Nanobody replacements at the surface of Coq4

The target was the coenzyme Q (ubiquinone) biosynthesis protein Coq4 from Pseudomonadota.

Target sequence: MEFLKQTCRATLREGLSELYCHAPEVAEVSDRKGKSFRDHDLTHVIFGCDTSLEGEILLKPWILFGTTITVDEIKAYQADPEVKRLNEEGLEMMGGRLKTYILAFIYYFPMFFWIWLRCVRNMTEKWPHSEVTEAMLDTPLEELRRRYGITLYRHR

Starting nanobody, numbered sequentially along the chain: EVQLVESGGGLVQPGGSLRLSCAASGFIFSYNEMYWVRQAPGKGLEWVSEINSDGSTTKYADSVEGRFTISRDNAKNTLYLQMNSLRPEDTAVYYCAKIAFYGFLGFDIIFSRGQGTLVTVSS

Computed backbone of the complex, before any changes:
Amino acid sequence: MEFLKQTCRATLREGLSELYCHAPEVAEVSDRKGKSFRDHDLTHVIFGCDTSLEGEILLKPWILFGTTITVDEIKAYQADPEVKRLNEEGLEMMGGRLKTYILAFIYYFPMFFWIWLRCVRNMTEKWPHSEVTEAMLDTPLEELRRRYGITLYRHR
Amino acid sequence: EVQLVESGGGLVQPGGSLRLSCAASGFIFSYNEMYWVRQAPGKGLEWVSEINSDGSTTKYADSVEGRFTISRDNAKNTLYLQMNSLRPEDTAVYYCAKIAFYGFLGFDIIFSRGQGTLVTVSS
Repeated sequence: MEFLKQTCRATLREGLSELYCHAPEVAEVSDRKGKSFRDHDLTHVIFGCDTSLEGEILLKPWILFGTTITVDEIKAYQADPEVKRLNEEGLEMMGGRLKTYILAFIYYFPMFFWIWLRCVRNMTEKWPHSEVTEAMLDTPLEELRRRYGITLYRHR
Repeated sequence: EVQLVESGGGLVQPGGSLRLSCAASGFIFSYNEMYWVRQAPGKGLEWVSEINSDGSTTKYADSVEGRFTISRDNAKNTLYLQMNSLRPEDTAVYYCAKIAFYGFLGFDIIFSRGQGTLVTVSS
């Protein structure tokens, strides 16, 4: 995926389209649920995290420390009945994979710190989670990452 | 959109073998991890096996390791599960699955699966 590269010249809109080509089921959910889900999908693109388990784990510190998302926005997302169903399915999978998740947490913990440090040291302003404009959608990813001081971690 | 069609299930005696197939379409198969999950009668879903996009890494549930082999053919957009030394407790509907990990603080997943193929292990 090209949006995983720091110097991707594709626009944010084109990066989102690439994400949806790899995960059309994500596109289907976001089309049904609207802006708040699309805003989340855009964080996958700008922070260079795919929809794999690793990509999802690494995205969490980016969202928490690198965006303007609020506790109220998180609560609203978590209250959605479809989100609750998706989380229940994930917890069921995790119950059968608990050892794997523990080992993944230990393995990814240093990366969590490195991403936090990049947010604190390098980001000139936080990513505007719910306020992405049409102009931003048509801006190359390389330029957006430079503007916000986003340095991708472990993605080529 | 995502389409997964499982086949190869059937009735087999304990100790027997079956090979399951899954035809995939509607997404870029070679870029995606693939999974086998199963559901025994009256039970919840159980993860069975997974394979990364190029097939270089495979993982198995403890209950099937050493007996089952997951594989893929990216040229044919097909996922396989070779099941050997089958036991009555392997009786289940087997699903081929694509999983997108999605969400903020939880493990929200988007679980795409086919209709399933029934495997019955009985004398």

All structures described here, and all gains, losses and neutral effects, were computed rather than measured.

Round 1 made two replacements in the binder, I28P in CDR1 and F101Y in CDR3. Ile28 had only grazed target Cys21, while Phe101 had made a backbone hydrogen bond with target Thr51 and rested against Ser52, Leu53 and Glu56. Our calculations indicated that the pair favored complex formation, and it became the baseline. Pro28 lay against target Cys21 and His22. The binder's Tyr101 kept the old contacts, added packing with the target's Thr51 and Tyr101, and hydrogen-bonded to its Arg97. Either the new hydroxyl or a stiffer CDR1 could have helped.

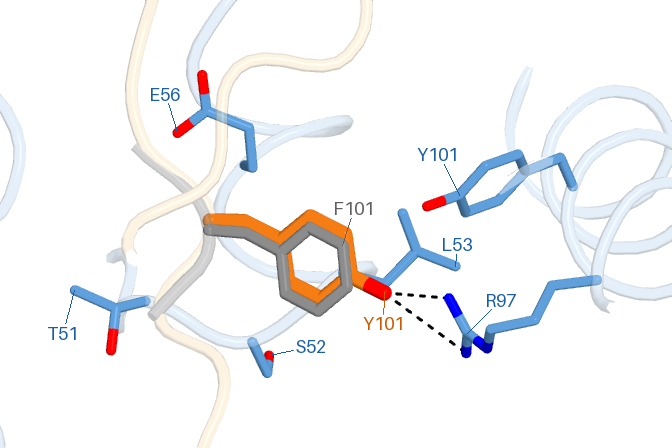
F101Y near target Thr51, Glu56 and Arg97, with the old side chain gray, the new one orange and target residues blue. Each close-up shows one of several predicted models, with close polar atoms joined by dashes; only those that persist from model to model count as bonds in the text.

Round 2 combined F27M in CDR1 with D108K in CDR3. Phe27 had leaned on target Pro24, and Asp108 on target Leu86 and Asn87. The takeaway was that predicted binding deteriorated, so the baseline stood. Met27 still met Pro24 and Lys108 touched target Val83 and Asn87, but the backbone hydrogen bond between binder Ile109 and target Leu86 disappeared. The long lysine may have displaced the loop, although losing the aromatic ring could also have mattered.

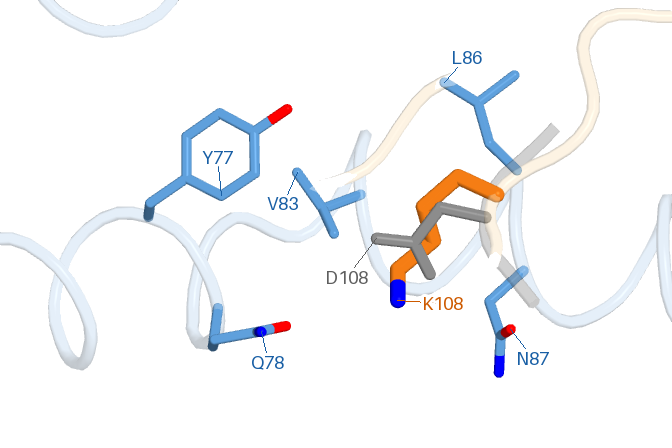
D108K beside target Val83, Leu86 and Asn87.

Round 3 introduced I99K and I110Y in CDR3. Ile99 had made little contact, whereas Ile110 had nestled among target Glu25, Val26, Val29 and Leu86. The variant's modelled binding fell far below that of the baseline, and it was dropped. It could not be placed reliably on the target. A tyrosine may have been too bulky for that largely aliphatic patch, or the lysine's charge poorly accommodated.

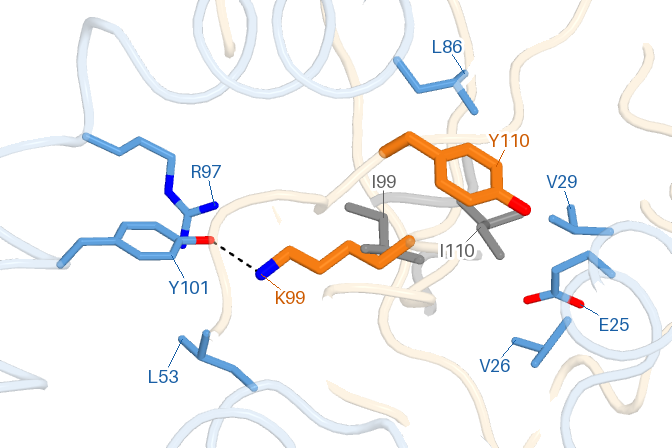
I110Y and I99K with target Glu25, Val26, Val29, Leu86 and Arg97.

Round 4 shortened a CDR3 side chain with I109V. Ile109 had hydrogen-bonded to the backbone of target Leu86 and covered Glu89, Gly90 and Met93. Given this replacement, the model expected essentially unaltered binding, and isoleucine stayed. Val109 retained only the Gly90 contact, which suggested that the fuller packing of isoleucine was not critical.

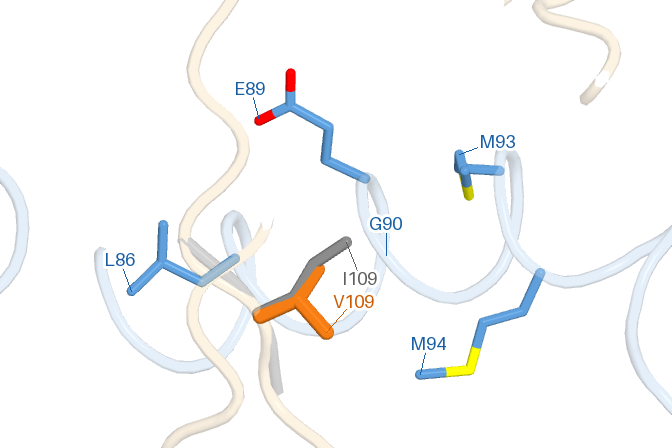
I109V beside target Leu86, Glu89, Gly90 and Met93.

Round 5 paired the reversion P28I with I110L. Pro28 had touched target Cys21 and His22, and Ile110 the patch around target Val26 and Val29. Our calculations indicated that these replacements disfavored complex formation, and neither was kept. Ile28 touched only His22. Leu110 reached the same partners as before, yet neighboring Ile109 lost its backbone bond to target Leu86. Removing the proline or shifting the side-chain branch at 110 could each have been responsible.

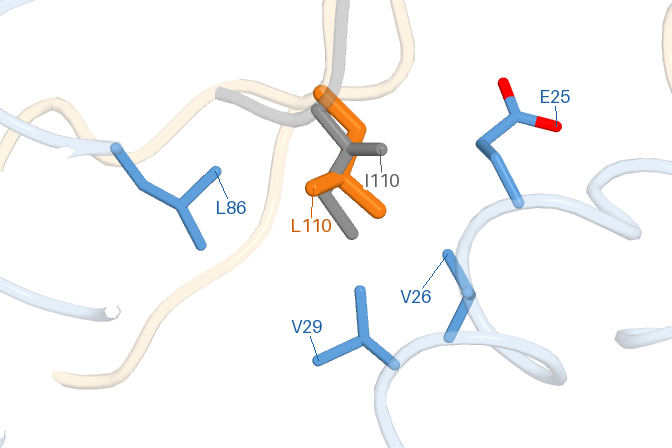
I110L among target Glu25, Val26, Val29 and Leu86.

Round 6 tried D108L with I110E. Both original residues had contacted target Leu86, with Asp108 also on Asn87 and Ile110 on Glu25, Val26 and Val29. Here predicted binding deteriorated sharply, and the baseline remained. Leu108 met target Val83 and Leu86 and bonded to Asn87 through its backbone, while Glu110 lost Val26 and Leu86. A carboxylate on a nonpolar patch beside target Glu25 was a plausible cause, though it was not tested alone.

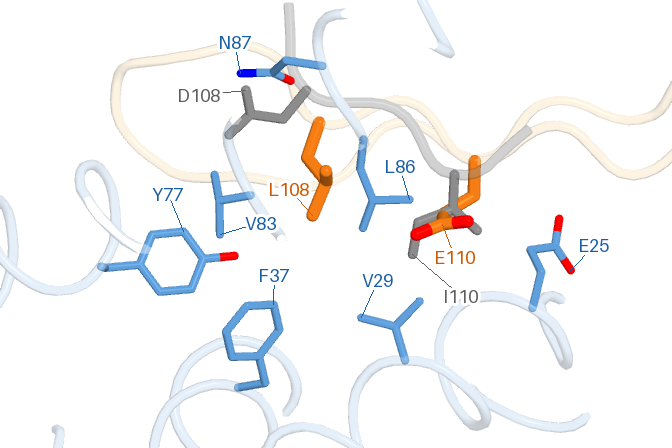
D108L and I110E with target Glu25, Val29, Val83, Leu86 and Asn87.

Round 7 made Y101V and Y102K in CDR3. Binder Tyr101 had hydrogen-bonded to target Thr51 and Arg97. Tyr102 had lain against target Val26, Phe37, His40 and Tyr77 and bonded to Asp41. The variant's computed binding paralleled the baseline, and both tyrosines stayed. Val101 kept the Thr51 backbone bond but lost Arg97, while Lys102 formed a salt bridge with Asp41. That charge pair may have offset the lost aromatic packing.

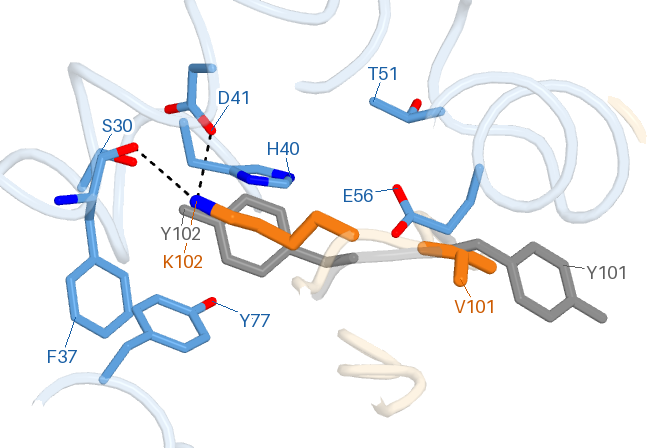
Y102K and Y101V near target Phe37, His40, Asp41 and Thr51.

Round 8 tested F27T, at the CDR1 ring that had rested on target Pro24. Given this replacement, the model expected greatly diminished binding, so Phe27 was retained. Thr27 only skimmed target Cys21, His22 and Pro24. Aromatic rings stack well against proline, and a short polar side chain probably could not supply that surface.

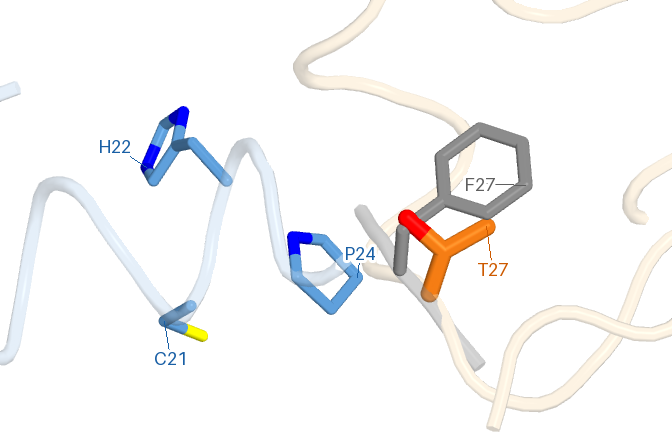
F27T beside target Cys21, His22 and Pro24.

Round 9 introduced G103H in CDR3, where the glycine backbone had hydrogen-bonded to target Glu56. Our calculations indicated that this strongly disfavored complex formation, and it was discarded. No dependable bound arrangement emerged. The loop probably lacked room for a histidine here, or needed backbone angles that glycine adopts most easily.

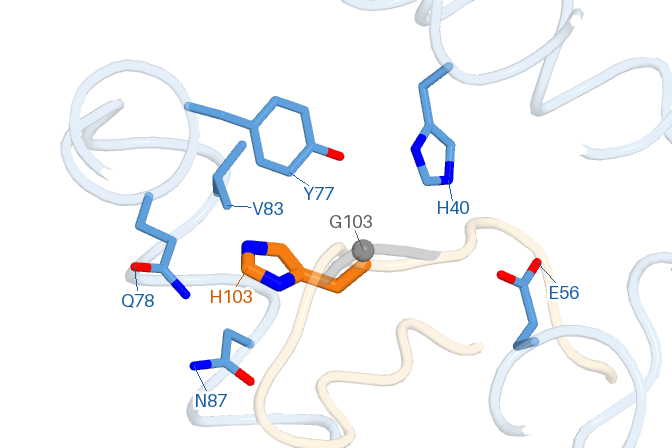
G103H with target His40, Glu56 and Tyr77.

Round 10 made the single replacement D108G. Asp108 had sat against target Leu86 and Asn87. The takeaway was a large improvement in predicted binding, and this variant became the baseline. Gly108 made a backbone hydrogen bond to Asn87. Elsewhere, binder Tyr102 gained a hydrogen bond to target Ser30, and binder Phe104 one to target Glu56, though both gave up other contacts. Removing the side chain may have let the loop settle while avoiding the cost of partly burying a charge.

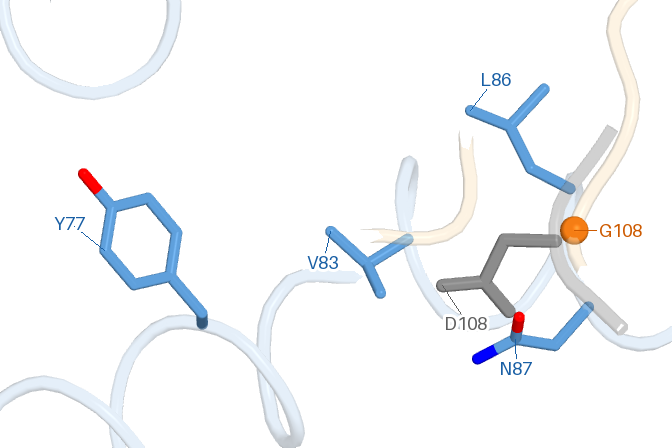
D108G near target Tyr77, Val83, Leu86 and Asn87.

Round 11 added a hydroxyl to CDR3 with A100S. Ala100 had touched target Glu25. The variant's modelled binding matched that of the baseline, and alanine stayed. Ser100 hydrogen-bonded to target Glu25 and Thr51, but those bonds may only have repaid the cost of stripping water from the polar groups.

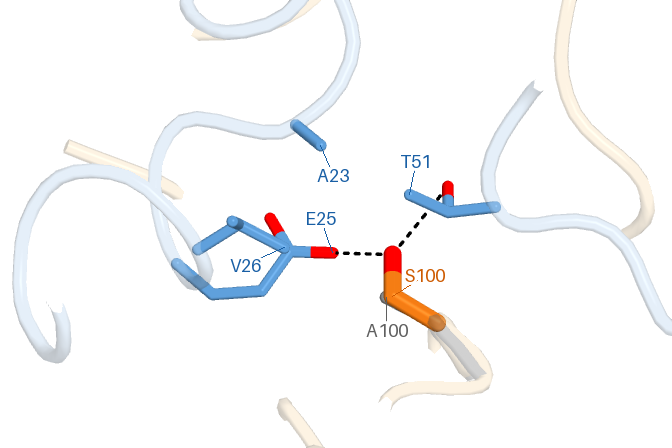
A100S beside target Glu25 and Thr51.

Round 12 combined A100S with N32D in CDR1. Asn32 had only brushed target His22, and Ala100 had rested on target Glu25. Given both replacements, the model expected about the same binding, and neither was adopted. Ser100 again bonded to target Glu25 and Thr51, while Asp32 remained marginal, apparently finding no close partner for its charge.

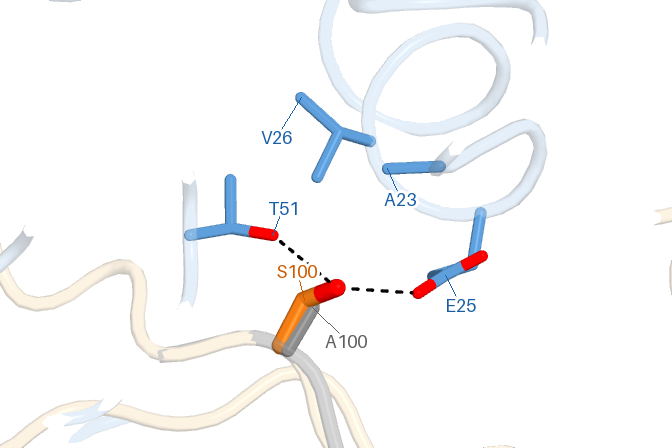
A100S with target Ala23, Glu25, Val26 and Thr51.

Round 13 tested F107L in CDR3, where the ring had contacted target Leu53 and Ile57. Our calculations indicated that this was neutral toward complex formation, so Phe107 remained. Leu107 made only glancing contact with target Asn87, Gly90, Met94 and Phe105. The contacts did not explain why the lost packing cost so little.

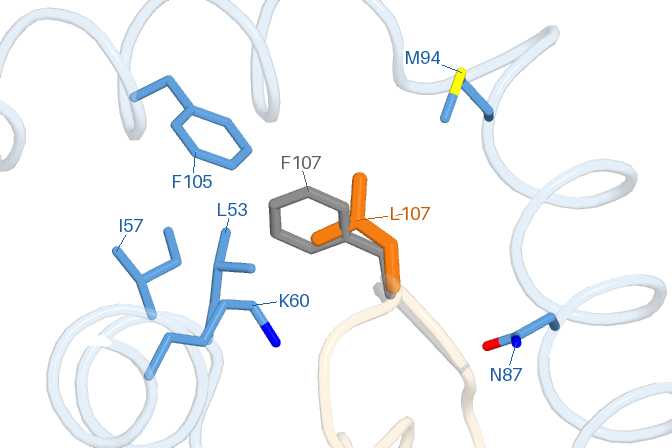
F107L near target Leu53, Ile57, Asn87 and Met94.

Round 14 paired Y101F with I110N. Binder Tyr101 had lain along target Thr51 to Leu53 and bonded to Arg97, and Ile110 had covered the patch around target Val26. In the prediction, this variant underperformed the baseline by a wide margin and was set aside. Its position on the target was too uncertain to assign contacts. Since round 7 had tolerated losing the Arg97 bond, albeit in another background, the polar asparagine was the likelier cause.

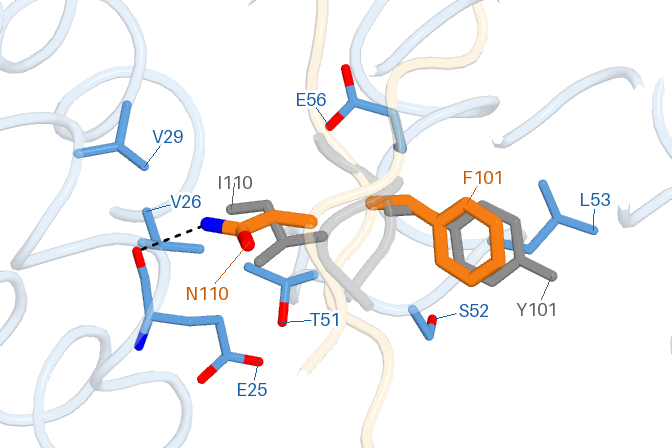
Y101F and I110N with target Val26, Val29, Thr51 and Leu53.

Round 15 examined N32D alone, at the residue that had grazed target His22. Given this replacement, the model expected unaltered binding, and the baseline stood. Asp32 was just as loosely engaged with His22, consistent with a peripheral position that accepted either an amide or an acid.

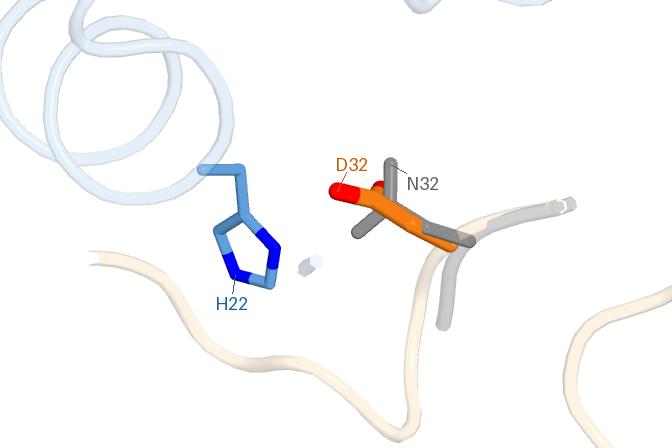
N32D beside target His22.

Round 16 made A100G and F107G. Ala100 had touched target Glu25, and Phe107 target Leu53 and Ile57. Our calculations indicated that the pair strongly disfavored complex formation, and it was rejected. Both glycines made scant contact, and binder Ile109 lost its packing against target Glu89 and Met93. Because leucine had been tolerated at 107 with little contact, added loop flexibility or lost bulk seemed likelier than a need for the ring itself.

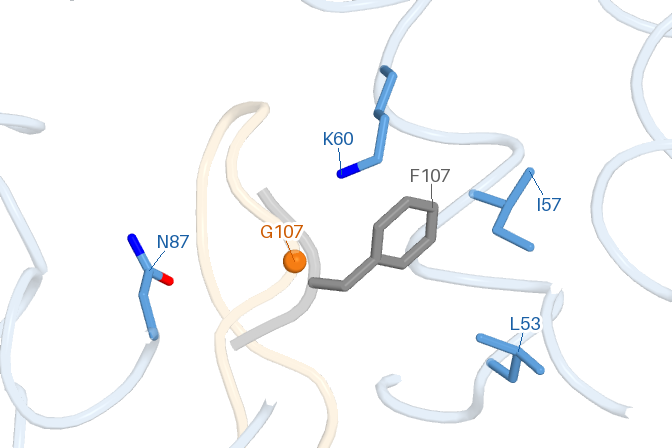
F107G near target Leu53, Ile57, Lys60 and Asn87.

Round 17 tried F104L in CDR3. Phe104 had pressed against target His40, Ile69 and Tyr77, with a backbone bond to Glu56. The takeaway was that predicted binding deteriorated, and phenylalanine stayed. Leu104 touched target Ile63, Ile69, Ile74 and Tyr77 but lost His40 and the Glu56 bond. This partly aromatic site appeared to prefer a flat ring to a branched aliphatic group.

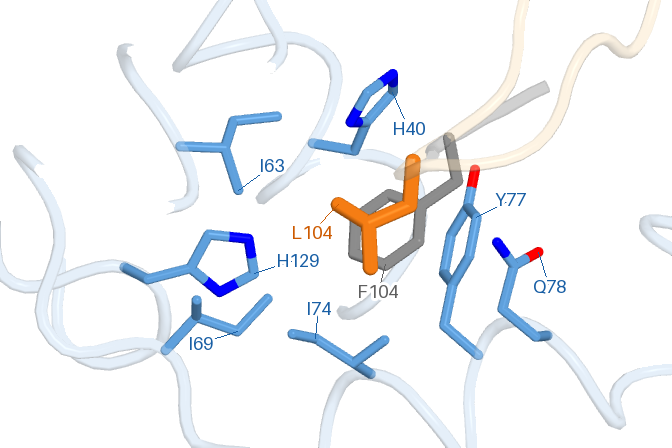
F104L among target His40, Ile63, Ile69, Ile74 and Tyr77.

Round 18 made F111L near the end of CDR3. Phe111 had only skirted target Glu89 and Met93. The variant's computed binding outperformed the baseline, and the replacement was kept. Leu111 settled against Met93, suggesting that the smaller side chain fitted the methionine more readily than the ring had.

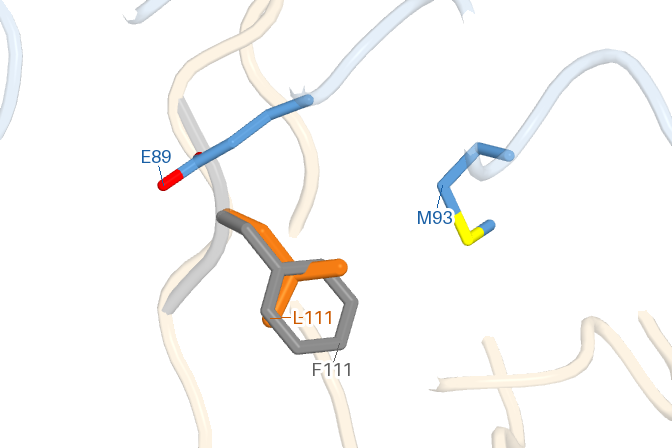
F111L beside target Glu89 and Met93.

The best design overall carried I28P, F101Y, D108G and F111L, and was predicted to bind far better than the starting nanobody.

Final sequence: EVQLVESGGGLVQPGGSLRLSCAASGFPFSYNEMYWVRQAPGKGLEWVSEINSDGSTTKYADSVEGRFTISRDNAKNTLYLQMNSLRPEDTAVYYCAKIAYYGFLGFGIILSRGQGTLVTVSS

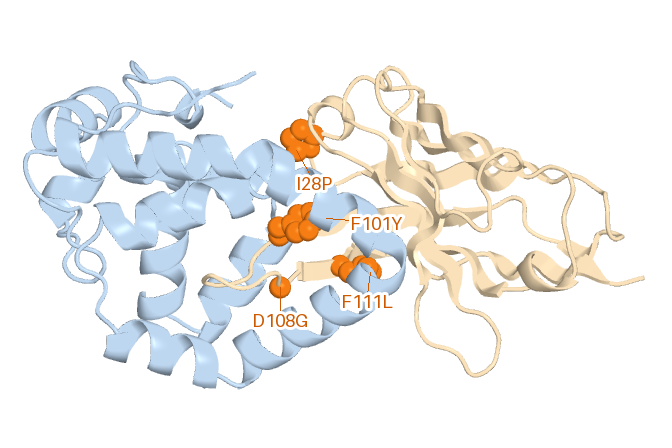
The whole final complex, with the target pale blue, the binder pale orange and the side chains that differ from the start as orange spheres.

Taken together, the predictions favored a binder that engaged this largely helical site mainly through CDR3, supported by CDR1 and by framework contacts such as Trp47 on target Met93 and Glu50 with target Arg97. They favored aromatic rings at binder position 27, against target Pro24, and at 104, against target His40 and Tyr77. They also favored glycine at binder positions 103 and 108 and leucine at 111. Pro28 and Tyr101 helped as a pair, and isoleucine seemed best suited to 110, although it was never replaced alone.

Binder positions 32, 100, 107 and 109 accepted conservative changes without predicted gain, and 101 and 102 accepted valine and lysine together. The predictions argued against histidine at 103, threonine at 27, and stripping both 100 and 107 to glycine. Less directly, they also argued against long side chains at 108 and polar, charged or bulky ones at 110.